Changing a nanobody against a winged helix-turn-helix regulator

The surface covered by this nanobody ran across helices, strands and loops of a winged helix-turn-helix transcriptional regulator from Eisenbergiella porci. It included a tryptophan on a short loop between strands, and several lysines and arginines on the helices.

The target, possibly a single domain of the full protein: MDTFLISFVSGGGDTVGKMMILTFKDSEEALLKRLIDSLGALEYHQVELPTEPLLKIGNLSLYPLESRIEQDGKSYTLGRQQFQILYLLARNPGRTFQKSQIYSVVWEDAEPIQINEAIRYHISELRKILLELTGRECIETVWGVGYRFVEK

The starting nanobody: DVQLVESGGGLVQPGGSLRLSCAASGFTFGIEDMGWFRQAPGKEREFIGGIHIGSGYTYYAVSVKGRFTISRDNSKNTLYLQMNSLRPEDTAVYYCAALVDVPDSRGGFRVYWGQGTLVTVSS

This is the structural model for those sequences.
């Protein structure tokens, strides 16, 4: 589902224009094109509100829409929660996250039950996959504190 | 109770080698990592390296990378530190450590320490 903000400029000055916010399913791409084409010569600004941008770190690419990681033509599709853990760490390289912080971001409103087991399982699996994919340690343990992503 | 017992320390000449052992026992909770630290007189405890128990991947501080090797015998629950090309600045008390999940499910860590074994590198 893509969200587009379309802001119409009424011309001249600081006057407030009109704004329209549109949301389309992936299957409605053709409808979106027809709508945009119908705007014709009107002056407008099209802004796509990003949900989760693609992330590139050296040769490693993270594709949030697919929960997929890729390097050098090799790719893995991860579970949603597992991908979200990696994405959180990777978009904040060098920042240390405690297990409770990771859980709160990825599991949102869920009651924090068995945080240790859930996080340890996913981190262990991510480490194996990333080692096979990149040949290096991507997730470091900060003893007594938590985990962080490293780019080397 | 939880115990980490180091052994294998001693006197060695510069350029020499030494292997330390750490026997772990009494752990009823998940050990995430095991590792080695050292403390020279008058200095803070310094991280040397560790191993992720789940994946078996080892990682090292820059000061020892290429000279020290960590390995583990899962059948004996014993951690090893092979130290090669030893230098006088490697003189320290070496501690085994276990990084363990806190059982209350709050996501905390606890570090268990051994009593230490002295390594002296001297002519």
């Amino acid at each position: 589902m893509d969200t587009f903000l379309i802001s119409f400029v009424s011309g001249g000055g600081d006057t407030v224009g009109k704004m329209m916010i549109l949301t389309f399913k992936d299957s409605e791409e053709a409808l979106l094109k027809r709508l945009i084409d119908s705007l014709g010569a009107l002056e407008y600004h099209q802004v796509e509100l990003p949900t989760e941008p693609l992330l590139k770190i050296g040769n490693l690419s993270l594709y949030p829409l697919e929960s997929r990681i890729e390097q050098d033509g090799k790719s893995y599709t991860l579970g949603r929660q597992q991908f979200q853990i990696l994405y959180l760490l990777a978009r904040n390289p060098g920042r240390t996250f405690q297990k409770s912080q990771i859980y709160s971001v990825v599991w949102e409103d869920a009651e924090p039950i068995q945080i240790n087991e859930a996080i340890r399982y996913h981190i262990s699996e991510l480490r194996k996959i990333l080692l096979e994919l990149t040949g290096r340690e991507c997730i470091e343990t900060v003893w007594g504190v938590g985990y962080r992503f490293v780019e080397k | 109770d939880v115990q980490l017992v180091e052994s294998g320390g001693g006197l060695v000449q510069p350029g020499g080698s030494l292997r330390l052992s750490c026997a772990a026992s009494g752990f009823t909770f998940g050990i995430e990592d095991m590792g080695w630290f050292r403390q020279a007189p008058g200095k803070e405890r310094e991280f040397i390296g560790g191993i992720h128990i789940g994946s078996g991947y080892t990682y090292y501080a820059v000061s020892v990378k290429g000279r020290f090797t960590i390995s583990r015998d899962n059948s004996k629950n014993t951690l090893y530190l092979q130290m090669n090309s030893l230098r006088p600045e490697d003189t320290a008390v070496y501690y085994c450590a276990a990084l363990v999940d806190v059982p209350d499910s709050r996501g905390g860590f606890r570090v268990y320490w051994g009593q230490g074994t002295l390594v002296t590198v001297s002519s």

All structures and outcomes described here were computed, and none was verified by measurement. Residues are numbered sequentially along each chain, without an antibody numbering scheme.

In the starting design, target W143 was surrounded by binder D33 from CDR1, F37 and F47 from the framework, and A97, L99 and V111 from CDR3, and it formed a hydrogen bond with Y59 of CDR2. Binder H52 and Y57, also in CDR2, met the region of target R127, L131 and E137, while CDR1 and CDR3 both reached target K99 and R120. Each variant was made from the best design so far, called the parent, and compared with it.

The first change, A98K, put a long, positively charged side chain in CDR3, where alanine had only grazed target W143. The variant was predicted to bind the target worse, and the starting design remained the parent. No reliable pose emerged, so the new contacts were unknown. Lysine may have been hard to accommodate between binder A97 and L99, both of which lay against the tryptophan.

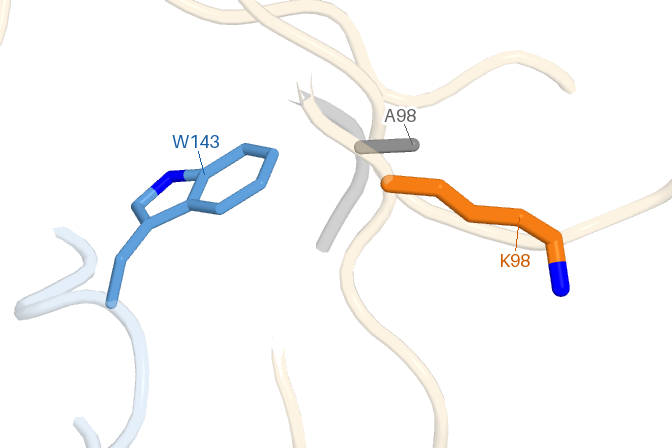
A98K beside target W143, with the old side chain in gray, the new one in orange and the target in blue. The close-ups each come from a single predicted structure, whose polar contacts are dashed; some don't hold up in repeat predictions, and the text doesn't count them.

D101E lengthened a CDR3 aspartate that formed salt bridges with target K99 and R120 and rested against N116. Compared with the parent, it produced looser predicted binding and was dropped. The variant could not be placed on the target with confidence. Since glutamate keeps the charge and adds a methylene group, the exact reach of the carboxylate probably mattered.

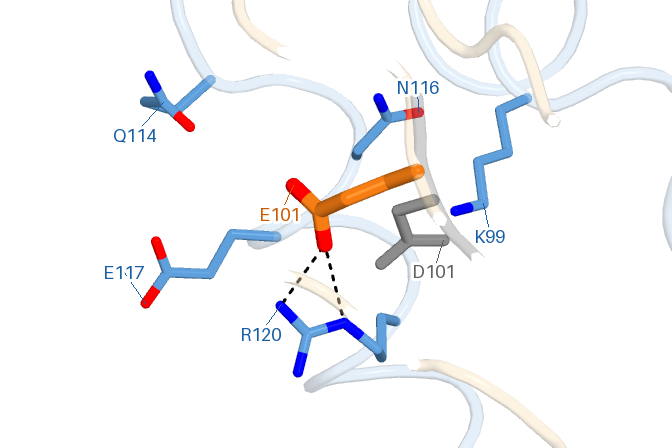
D101E with target K99, Q114, N116, E117 and R120.

G35L added a branched side chain in CDR1, where glycine had made only faint contact with target W143. Once this change was made, the binder was expected to grip the target far more loosely than the parent did, and glycine stayed. There was no dependable pose to inspect. A plausible reading is that glycine, having no side chain, left room for the tryptophan and the binder residues around it.

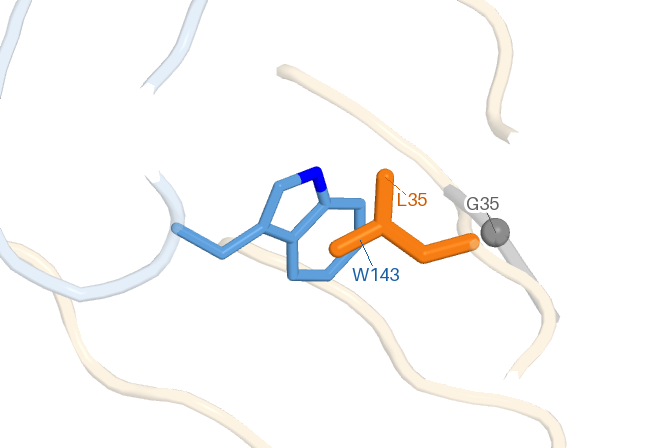
G35L near target W143, with the variant laid onto the parent's pose.

F109M replaced a CDR3 ring that lay across target K99, G144, V145, G146 and Y147. The prediction put this variant on par with the parent, which was retained. Methionine still packed against K99, G144 and V145 but no longer against G146 or Y147, and binder Y57 lost its hydrogen bond to the backbone of target E137. A long, flexible hydrophobic chain apparently covered enough of the patch to stand in for the ring.

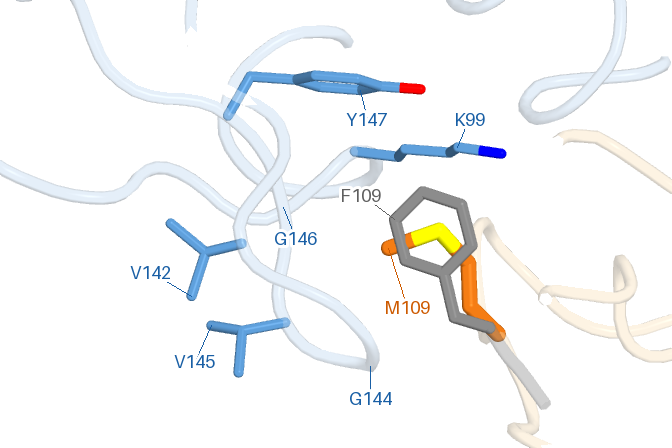
F109M with target K99, V142 and G144 through Y147.

S105L exchanged a small polar residue in CDR3 for a larger hydrophobic one, at a spot that just brushed target P112 and I115. This variant was computed to bind about the same, and it was not carried forward. Leucine made equally marginal contact with those residues, which suggested that it found little surface to bury itself against.

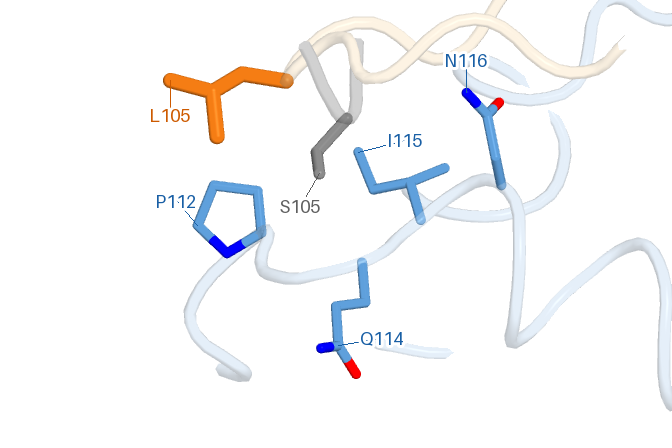
S105L near target P112, Q114, I115 and N116.

E32N put a shorter, neutral amide in CDR1. The glutamate had formed a salt bridge with target K99, packed against R120 and hydrogen-bonded to Y147. Set against the parent, the change gave tighter predicted binding, and this variant became the new parent. Asparagine gave up the salt bridge but kept the R120 and Y147 contacts. In CDR2, binder S55 gained a hydrogen bond to target S124, and binder Y57 settled against target R127 and K128 while losing its bond to the E137 backbone. Charged groups are costly to strip of water, so the salt bridge may have been worth less than it appeared, and the smaller amide may have let CDR2 sit better.

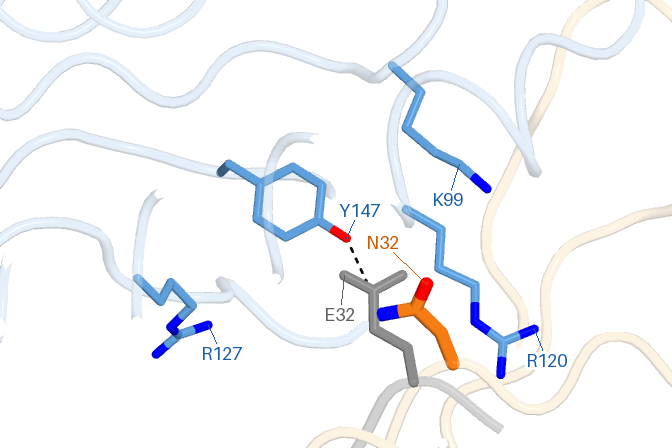
E32N with target K99, R120, R127 and Y147.

F109L, made on the parent carrying E32N, put leucine in place of the ring that covered target K99 and G144 through Y147. With leucine there, the binder was predicted to hold the target far more loosely, and the change was discarded. No trustworthy pose was found. Methionine had been tolerated, so lost aromaticity alone was an unlikely cause. The shorter, branched leucine perhaps could not lie along this surface as a flat ring or a flexible chain could.

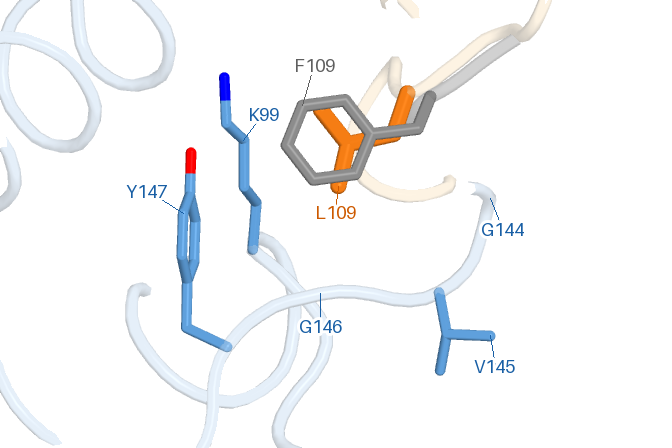
F109L with target K99 and G144 through Y147.

N32D placed a negative charge, with almost no change of shape, on the CDR1 residue that touched target R120 and hydrogen-bonded to Y147. The modelled result was a poorer binder than the parent, so asparagine stayed. Aspartate kept those local contacts, but CDR2 fared differently. Binder S55 traded its hydrogen bond to target S124 for packing on K128, and binder Y57 lost its packing on target K128 and a hydrogen bond to E137. With both acids now behind asparagine, the position seemed to prefer a neutral group despite its basic neighbours.

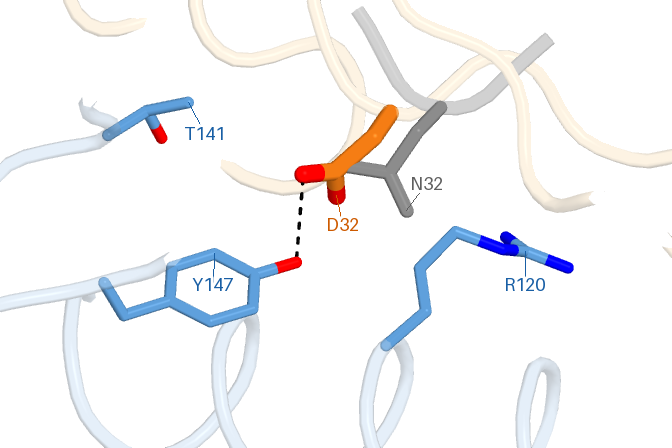
N32D with target R120, T141 and Y147.

P103D replaced a CDR3 proline that only skimmed target N116. The variant was predicted to bind better and became the parent, now carrying E32N/P103D. Aspartate itself scarcely touched N116 either, but the adjacent binder D104 gained hydrogen bonds to the backbones of target Q114 and I115 and packed against Q114. Proline restricts the backbone, so removing it may have freed the loop to bring a neighbour into contact.

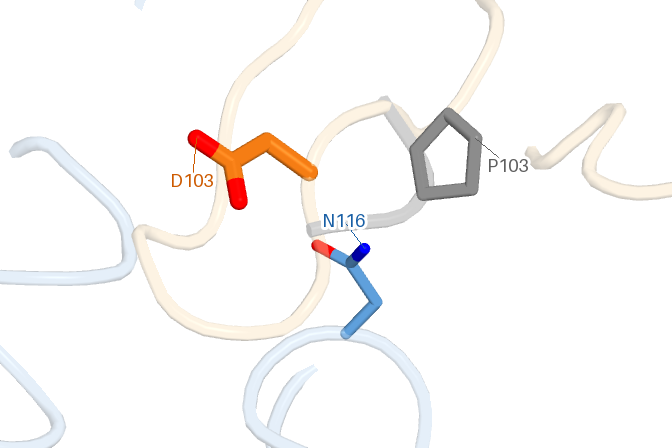
P103D beside target N116.

R106F swapped a CDR3 arginine, in slight contact with target S100 and I115, for an aromatic ring. Relative to the parent, this produced weaker computed binding, and it was set aside. Phenylalanine merely brushed S100 and gained no packing. Such sparse contacts did not explain the loss.

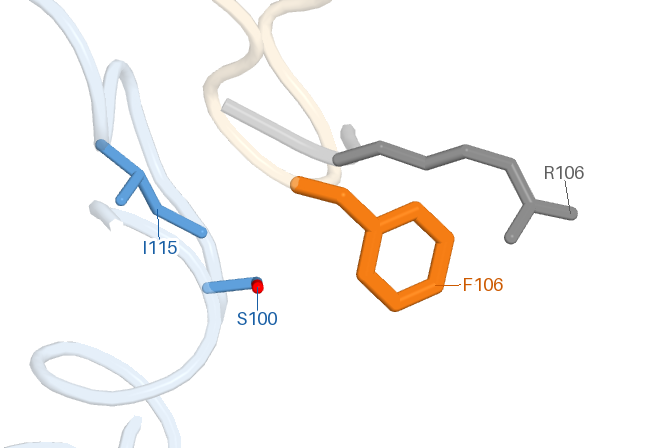
R106F near target S100 and I115.

D101Y brought a bulky, neutral ring to the CDR3 position that formed salt bridges with target K99 and R120 and leaned on N116. After this change, the binder's predicted grip was far looser than the parent's, and aspartate was kept. The variant had no convincing pose. Tyrosine cannot form those salt bridges and may also have crowded the site. Together with D101E, this suggested a need for both negative charge and a short side chain.

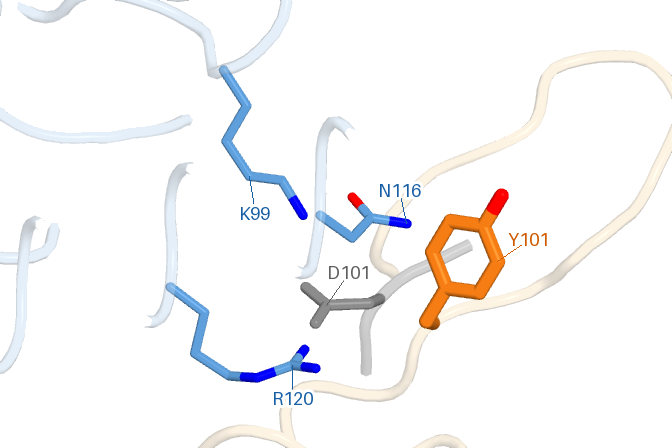
D101Y with target K99, N116 and R120, the variant laid onto the parent's pose.

F109L was then made on the E32N/P103D parent, whose phenylalanine still spanned target K99 and G144 through Y147. The prediction was a far poorer binder, and the parent stood. Again no pose could be trusted. The altered CDR3 had not rescued leucine, consistent with a mismatch of shape at the site itself.

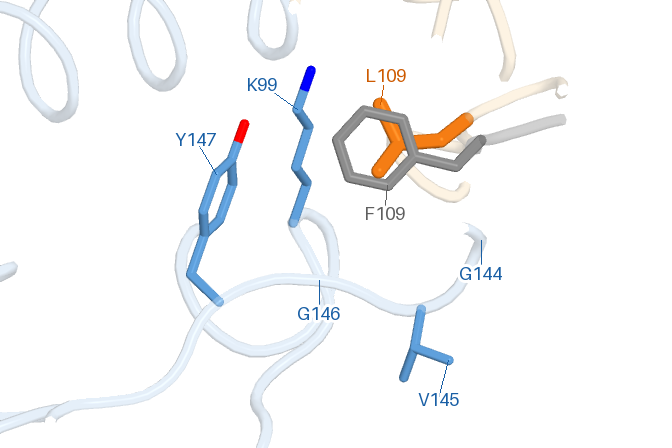
F109L in the E32N/P103D design, with target K99 and G144 through Y147.

R106A cut the CDR3 arginine at the fringe of target S100 and I115 back to a methyl group. This variant was expected to bind worse and was not kept. Alanine made the same glancing contacts, so these again offered no explanation. Because both a large and a small neutral replacement fell short, arginine may have contributed through its charge or by supporting the loop's shape.

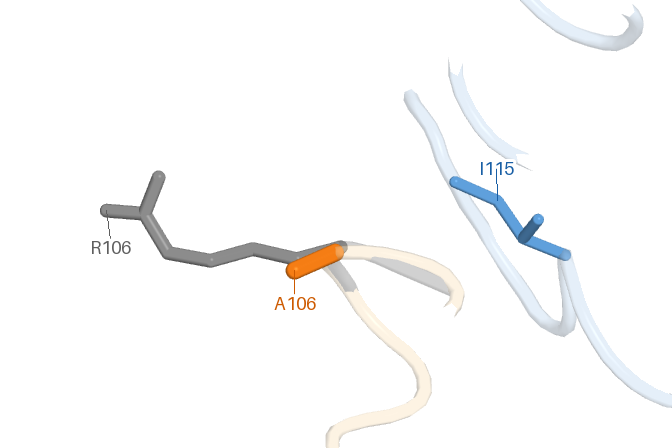
R106A near target I115.

N32D was also made on the E32N/P103D parent, where the CDR1 asparagine lay against target R120 and hydrogen-bonded to Y147. Compared with that parent, it produced far looser predicted binding and was rejected. Aspartate stayed against R120 and formed a salt bridge with it, but lost the bond to Y147. Binder H52 gained packing on target R120, while other contacts disappeared: the hydrogen bond from binder Y57 to target E137, that from the binder G108 backbone to target K99, and the packing of binder F109 on target G146. The new charge pair may have drawn the interface out of a better arrangement.

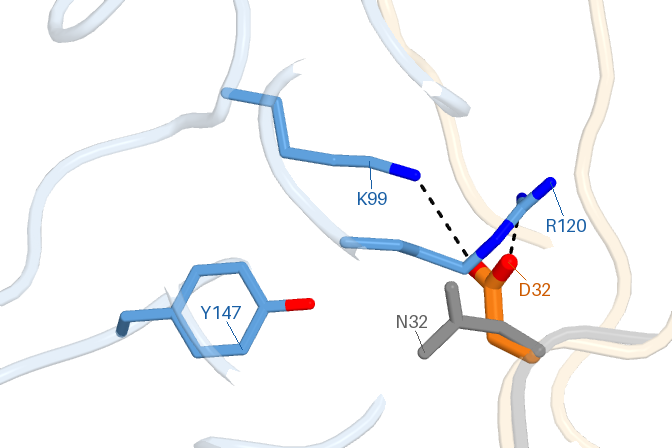
N32D in the E32N/P103D design, with target K99, R120 and Y147.

V102S put a small polar side chain on a CDR3 residue that hydrogen-bonded to target N116 through its own backbone. Once serine was in place, the modelled grip was looser than the parent's, so valine remained. The backbone bond survived, but binder S55, Y57 and D104 lost hydrogen bonds to target S124, E137 and the Q114 backbone, respectively. Valine branches close to the backbone and may have steadied the loop in a way that serine could not.

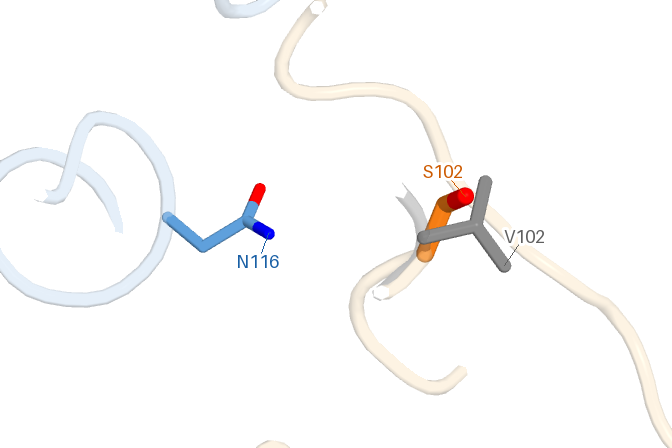
V102S beside target N116.

L99N replaced a CDR3 leucine that packed against target W143 with a polar residue of similar size. The computed result was a better binder, and E32N/L99N/P103D became the parent. Asparagine still lay against W143 and added a hydrogen bond to the backbone of target G144. Binder D33 packed on target T141 and recovered the hydrogen bond to it seen in the starting design. Meanwhile, binder S55 lost its bond to target S124, and binder Y57 lost its packing on target R127 and its bond to E137. A closer polar fit around the tryptophan loop probably outweighed those losses.

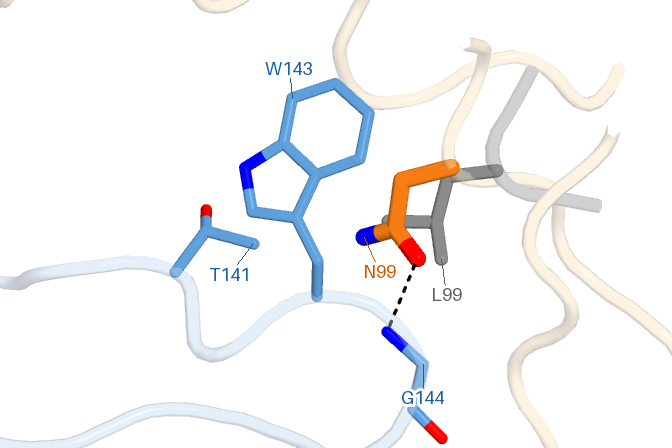
L99N with target T141, W143 and G144.

V102I added a carbon to the CDR3 valine whose backbone bonded to target N116. This variant was predicted to bind about as well as the parent, which stayed in place. Isoleucine preserved the backbone bond. It shares valine's branching and hydrophobic character, which fitted the idea that this side chain mainly supported the loop.

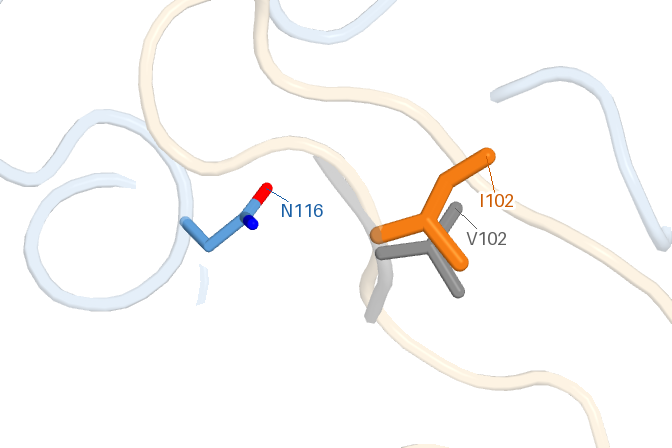
V102I beside target N116.

The best design overall carried E32N/L99N/P103D. It had a confidently modelled interface and was predicted to bind far better than the starting nanobody.

Its sequence: DVQLVESGGGLVQPGGSLRLSCAASGFTFGINDMGWFRQAPGKEREFIGGIHIGSGYTYYAVSVKGRFTISRDNSKNTLYLQMNSLRPEDTAVYYCAANVDVDDSRGGFRVYWGQGTLVTVSS

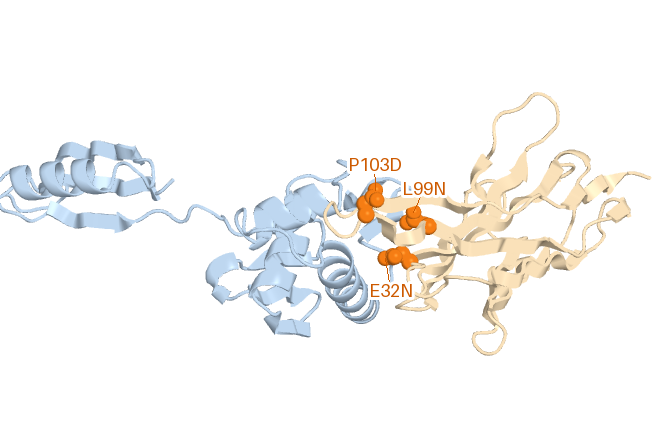
The whole final complex, with the target in pale blue, the binder in pale orange and the side chains changed by E32N/L99N/P103D as orange spheres.

Against this target, the predictions favored a binder that enclosed target W143 with D33, F37, F47, Y59, A97, N99 and V111. Asparagine suited binder position 99 because it could apparently pack on the ring and also bond to the neighbouring backbone. Positions 35 and 98 did better left small than given leucine and lysine, respectively. Facing target K99 and R120, the preferred pairing was a short acid at binder position 101 and a neutral amide at 32, so nearby positive charge did not make every acid welcome. Position 109 accepted phenylalanine or methionine over the target's G144 and V145, whereas leucine was strongly disfavored. Binder H52 and Y57 covered the region of target R127, L131 and E137, though neither was varied.

Elsewhere in CDR3, the predictions favored valine or isoleucine at 102, arginine at 106, and aspartate over proline at 103, with binder D104 ending up against target Q114 and hydrogen-bonded to N116. They gave no reward for hydrophobic bulk at 105, and they argued against enlarging D101, placing an acid at 32, or assuming that a residue with little direct contact was free to change.